# Reading a minibinder's interface with integration host factor

The target is integration host factor subunit alpha from Undibacterium: MTKHDIVERIYSKYQGDLTRNVVKDIVSFVFDEIVREMVEDGEAKISRFGTFKLAERNAKQARNPRTGEPVMIEDRRVPKFKPSRYLQNKVNNLPVDDIKEEDD

The starting design is an 86-residue minibinder: MRAYGFLLEVFEAMGSDIAKSKNKIAAKTYLSIEATLEKYAKGDNKPSKEELDNLEAGANAIEEKDRRARRDKRILRKFVELMRQV

Folding the sequences together gives this model.
């Protein structure tokens, strides 16, 4: 499923009330805001879904798994995702009714 | 209108923490936008230009003192803009 697929599904549901351009603007804003908060604040939390975080990876020597040759892995920020309790319970068919948005 | 119902859901998902902000202007503006979206999610009417201008003025009044204030202002202004486009 792509961002384009998300836009088309929402547009199809709301096509009498929303234009495709408005739907595209909304979807883009959601994803762009997640990225912006990750970059600026180190994380973006979405209640009842999860937290997108940036973690640091230190430079170190490693191996090319195909050739065995040494390679240097440079410092960089790595996006990470930590699922909320709601999401973890939902995917395991566990109760979610007692998980409040404000607590997760 | 269903469009405002959809905007309300996205607004709450992205910005509900703003309601509890220590910045009183940001919290008040969030609650005003939320109430307006709730009002117009029902029925067949749209917010007036004056209503939207007042909401925008609230968002624009937020002083950009730190990253949180800038983030809150960005979200609140975006949703007033989206409400105009419906």

The site is mostly helical. Target residues I10, Y14, L18, I26, F29 and V30 form a largely nonpolar surface, flanked by acidic D17, D25, E33, E37 and E40. The binder meets it with helices 1 and 4.

All structures and binding changes here are computed, not measured. Each candidate is compared with the reference, the best design so far, and mutations always refer to the binder.

## The binder's contact helices

The first candidate combines A3R, I75D, F79H and Q85I, and is predicted to be a far worse binder than the reference. Binder I75 rests against target E33, and aspartate there puts a negative charge beside both E33 and E37. Repulsion is a plausible cause, though not an isolated one: R3 also loses alanine's contact with target D17, and H79 offers target F29 a more polar ring.

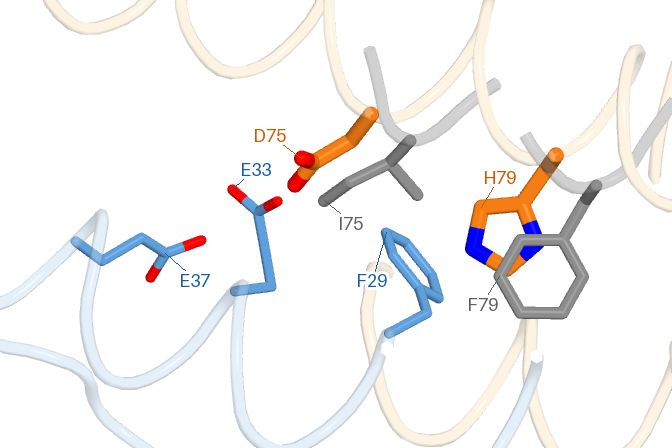
I75D and F79H near target F29, E33 and E37, with old side chains gray, new ones orange and target residues blue. Each close-up shows one of several predicted models, with close polar atoms joined by dashes; the description keeps to bonds found in a majority of the models.

Next come A3M, F6I, I75L and K78S, probably much looser than the reference. The model cannot place this binder reliably, so its new contacts are unknown. In the reference, F6 nestles among target I10, Y14, L18 and I26, while K78 forms a salt bridge with target D25. Either could be costly to replace.

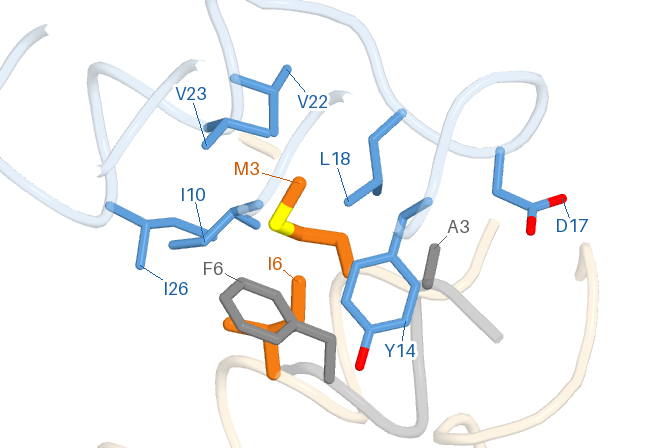
F6I and A3M with nearby target residues, including I10, Y14, D17, L18 and I26.

The model suggests that A3N, L7V, R67L and V86A together diminish binding. N3 gains a hydrogen bond to target D17, but the shorter V7 only grazes target I26, and L67 cannot make arginine's hydrogen bond to the target's E40 backbone. Binder R2 also loses its hold on target K13, Y14 and D17. The losses seem to outweigh the gains.

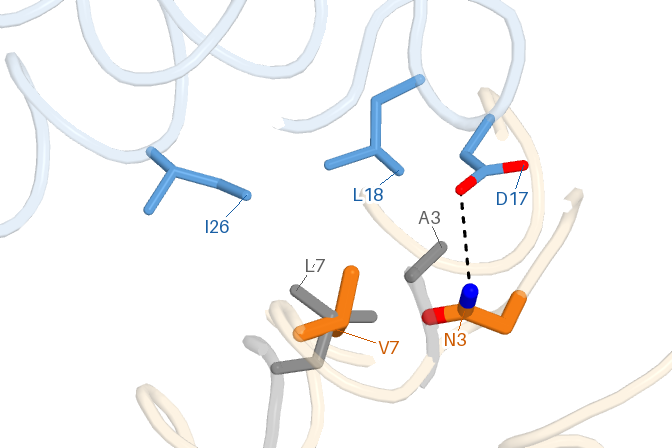
A3N and L7V beside target D17, L18 and I26.

For V10P, the predicted binding outlook is strongly negative. Valine sits against target I26, which proline hardly reaches. Proline also lacks the backbone NH that a helix needs, so it may distort helix 1, consistent with binder R2 and A3 losing contacts too.

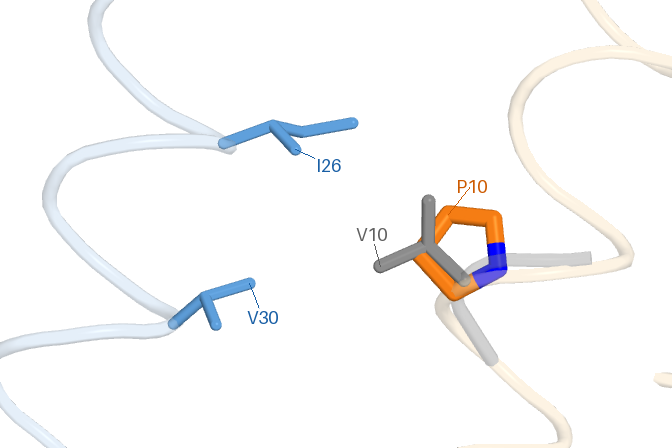
V10P near target I26 and V30.

## Helix 4 and the target's charged patch

With R74Y, we'd expect weaker binding than the reference's. Arginine forms a salt bridge with target E33, despite lying against the like-charged R36. Tyrosine gives that up to touch target F29, apparently a poor trade even though binder R67 gains a salt bridge with target D41.

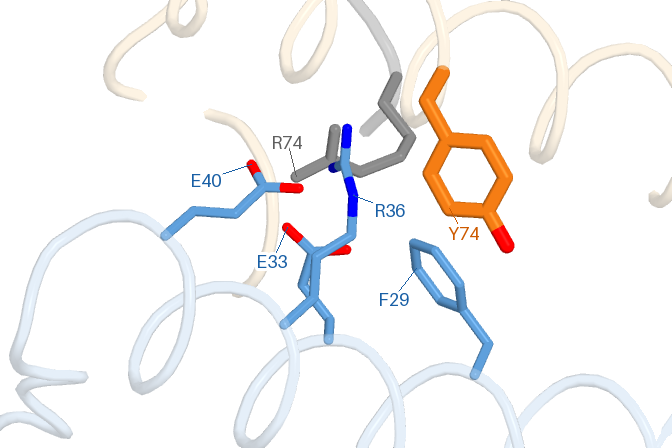
R74Y among target F29, E33, R36 and E40.

The F79M variant is predicted to be about as good a binder as the reference. Methionine makes less contact with target F29 than phenylalanine does, but binder I75 now touches that ring and may compensate. The reference keeps F79.

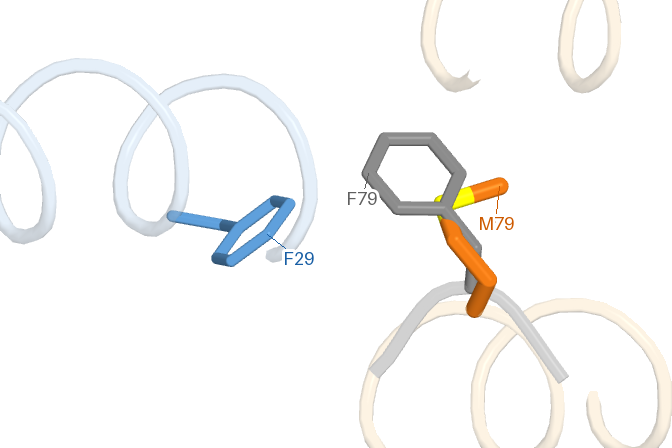
F79M next to target F29.

R71L is probably far looser than the reference. Arginine lies along target E37 and forms a salt bridge with it, a pairing that uncharged leucine cannot offer. No dependable bound structure emerges, which suggests that this bridge helps position the binder.

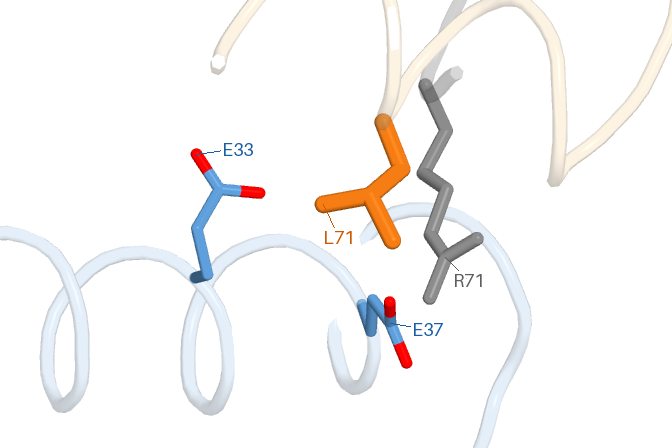
R71L near target E33 and E37.

## Positions along helices 1 and 4

According to the model, E12K likely has no effect on binding. Glutamate only brushes target E101, and lysine finds no lasting partner. Reversing a charge seems to achieve little when the side chains scarcely meet.

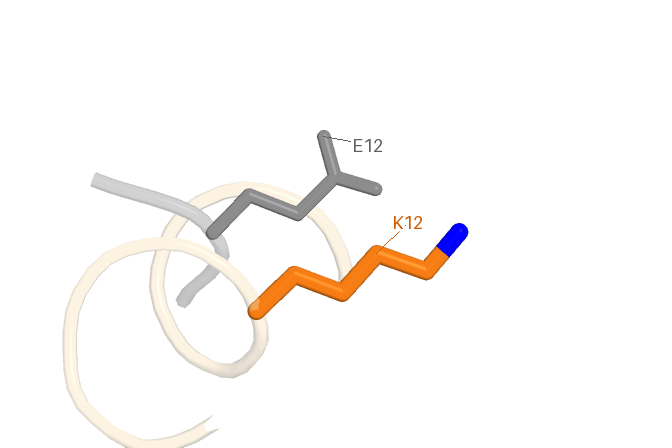
E12K, with no target residue close enough to draw.

For F6K, E12D, R67V and R71I together, the predicted outlook is strongly negative. The model finds no reliable placement. Lysine would bring charge into F6's nonpolar surroundings, while valine and isoleucine cannot reproduce the arginines' polar bonds to target E40 and E37. Given R71L, losing R71 might be enough by itself.

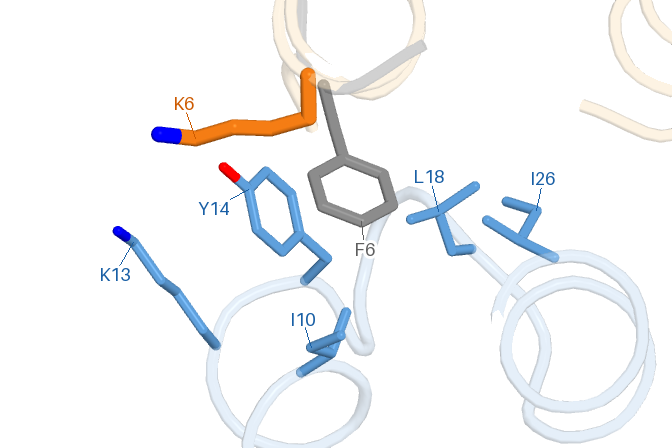
F6K laid onto the reference's pose, near target I10, K13, Y14, L18 and I26.

With L82F, we'd expect stronger binding than the reference's. Leucine contacts target I26, whereas the broader phenylalanine spans D25, I26 and F29. Binder K78 loses its salt bridge with target D25, but binder E81 also stops crowding that like charge. Fuller coverage of the surface probably explains the gain, and this candidate becomes the reference.

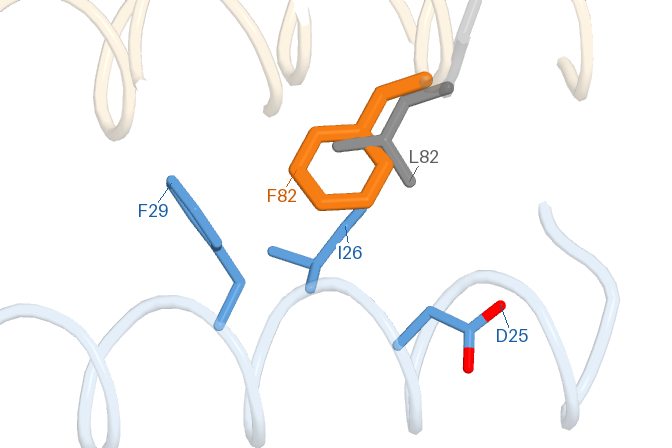
L82F against target D25, I26 and F29.

R74S is predicted to make a worse binder than the new reference. Short, neutral serine keeps no regular contact with the target, and binder R71 now sits close to the positive target R36. As with tyrosine, the missing salt bridge to target E33 is the likely cost.

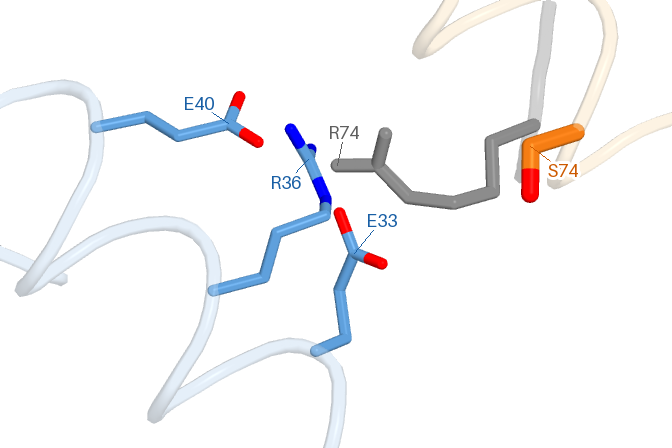
R74S near target E33, R36 and E40.

R71Y probably binds much more loosely than the reference. Tyrosine is long and can form hydrogen bonds, yet it only skims target E33 and E37. Together with leucine's result, this suggests that the position needs arginine's charge as well as its reach.

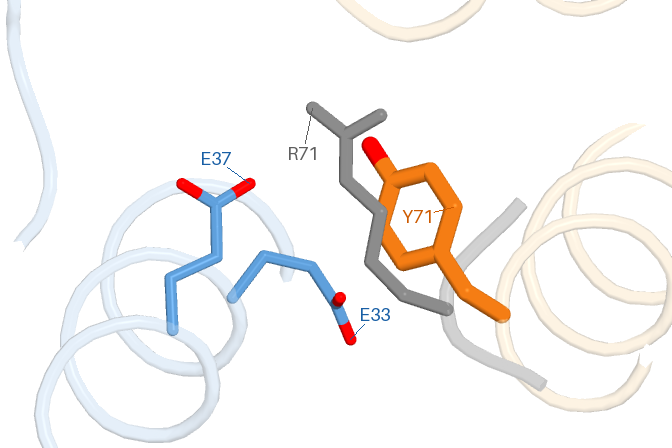
R71Y beside target E33 and E37.

The model indicates that E12P, R74Q, F82H and Q85L together sharply diminish binding. Q74 hydrogen-bonds to target R36 but gives up the E33 salt bridge. H82 hydrogen-bonds to target D25 and still touches I26, but loses F29. P12 may also disturb helix 1, where L7 loses contact with target I26. The blame cannot be assigned to any one change.

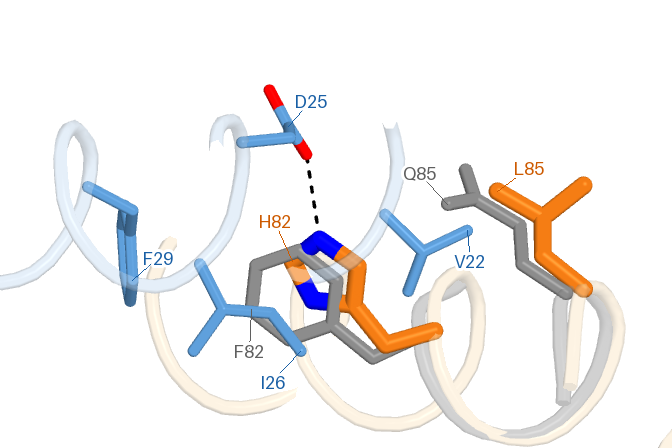
F82H and Q85L near target V22, D25, I26 and F29.

## The binder's scaffold and interface together

For G43E, the predicted binding outlook is neutral. Neither glycine nor glutamate at this loop position has a consistent target contact, so the added charge presumably has little to act on. The reference keeps G43.

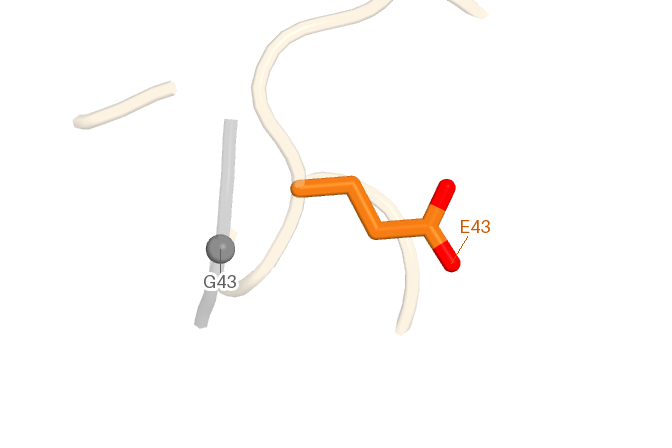
G43E, with no target residue within drawing range.

With S16G, K24P, F79M and F82L, we'd expect weaker binding than the reference's. L82 loses target F29 and M79 only grazes it, although binder I75 reaches the ring and K78 regains its salt bridge with target D25. Undoing L82F is a likely contributor. G16 and P24 make no lasting target contact, but both could destabilize their helices.

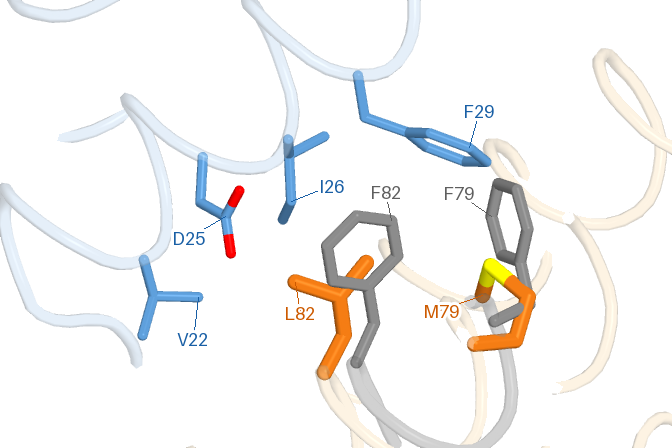
F82L and F79M near target V22, D25, I26 and F29.

The variant with L31N, E38K, R77K and V86A is predicted to be a better binder than the reference. Positions 31, 38 and 77 have no stable target contact before or after, and A86, like valine, just brushes target D17 and L18. Elsewhere, the backbone of binder A3 gains a hydrogen bond to target D17, and that of A13 bonds to target S47 and E101. Meanwhile, binder R2 loses its D17 salt bridge and F6 its contact with target L18.

Helix 1 may be settling differently, but the mutated residues' own contacts don't explain the gain. All four mutations carry forward in the new reference.

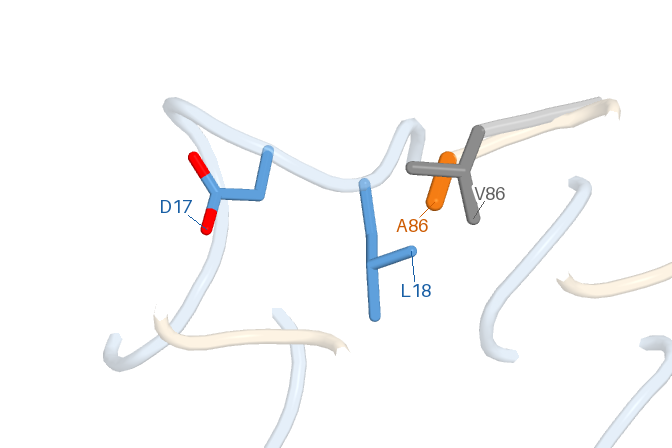
V86A near target D17 and L18.

The combination of M1V, F6V, A13L and I75M is probably far looser than the reference. V6 touches target Y14 and L18 but loses I10 and I26. L13 reaches target I46 while giving up alanine's backbone hydrogen bonds, and V1 no longer contacts target D17. M75 adds contact with target F29, seemingly too little to offset the changes along helix 1.

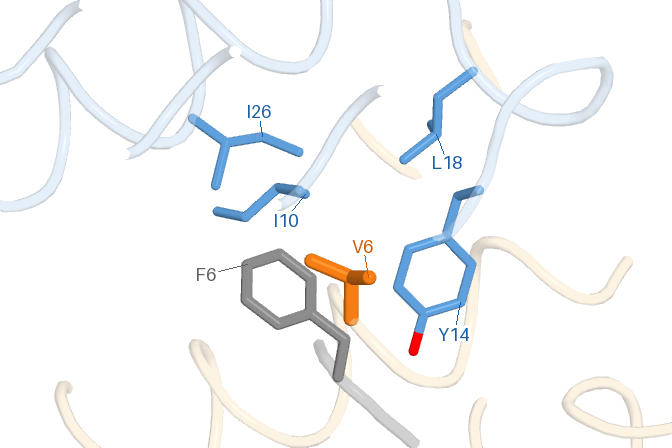
F6V among target I10, Y14, L18 and I26.

The model suggests that F6A, K22D, K77R and F82L together greatly diminish binding. The binder shifts on the target, with A6 losing target I10 and I26, and L82 losing F29. Positions 22 and 77 stay clear of the target, so shrinking both aromatic side chains is the likeliest explanation.

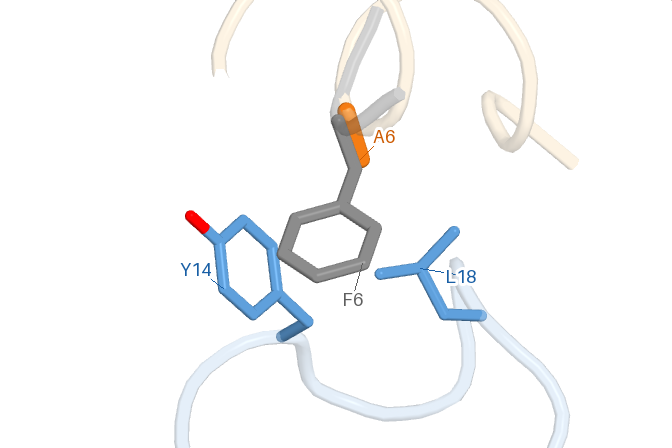
F6A near target Y14 and L18, with the old binder laid onto the new pose.

## The whole interface

The best design carries L82F plus L31N, E38K, R77K and V86A. It is predicted to bind far better than the starting design, with a confidently modelled interface.

Its sequence is: MRAYGFLLEVFEAMGSDIAKSKNKIAAKTYNSIEATLKKYAKGDNKPSKEELDNLEAGANAIEEKDRRARRDKRILKKFVEFMRQA

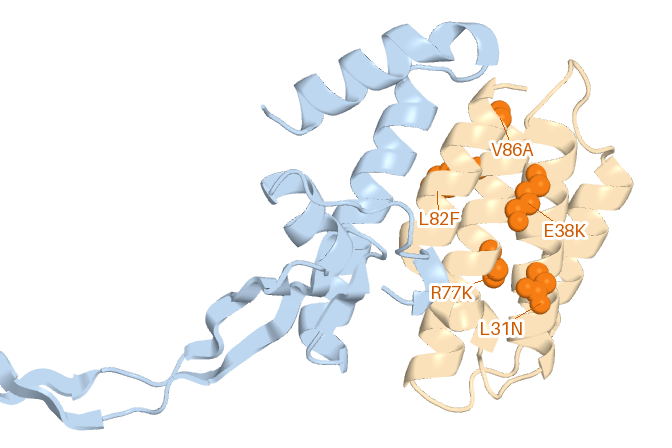
The final complex, with the target pale blue, the binder pale orange and side chains that differ from the start as orange spheres.

On the target's nonpolar surface, the predictions favor broad hydrophobic side chains. Binder F82 covers target D25, I26 and F29, and outperforms leucine in a direct comparison. Binder F6 meets target I10, Y14 and I26, and every candidate replacing it fares much worse, though always with other mutations present. Binder L7, M14 and F79 extend this surface, with methionine tolerated at 79. Small A3 and A13 sit where the backbone hydrogen-bonds to the target.

On the acidic patch, the predictions favor long, positive side chains: above all binder R71 for target E37, then R74 for E33. Binder R67 reaches target E40 and D41, although its contribution is never tested alone.

They argue against neutral replacements at 71 or 74 and proline within helix 1, and more tentatively against smaller or charged residues at 6 and an acid at 75. Charge changes at peripheral positions 12 and 43 make little predicted difference.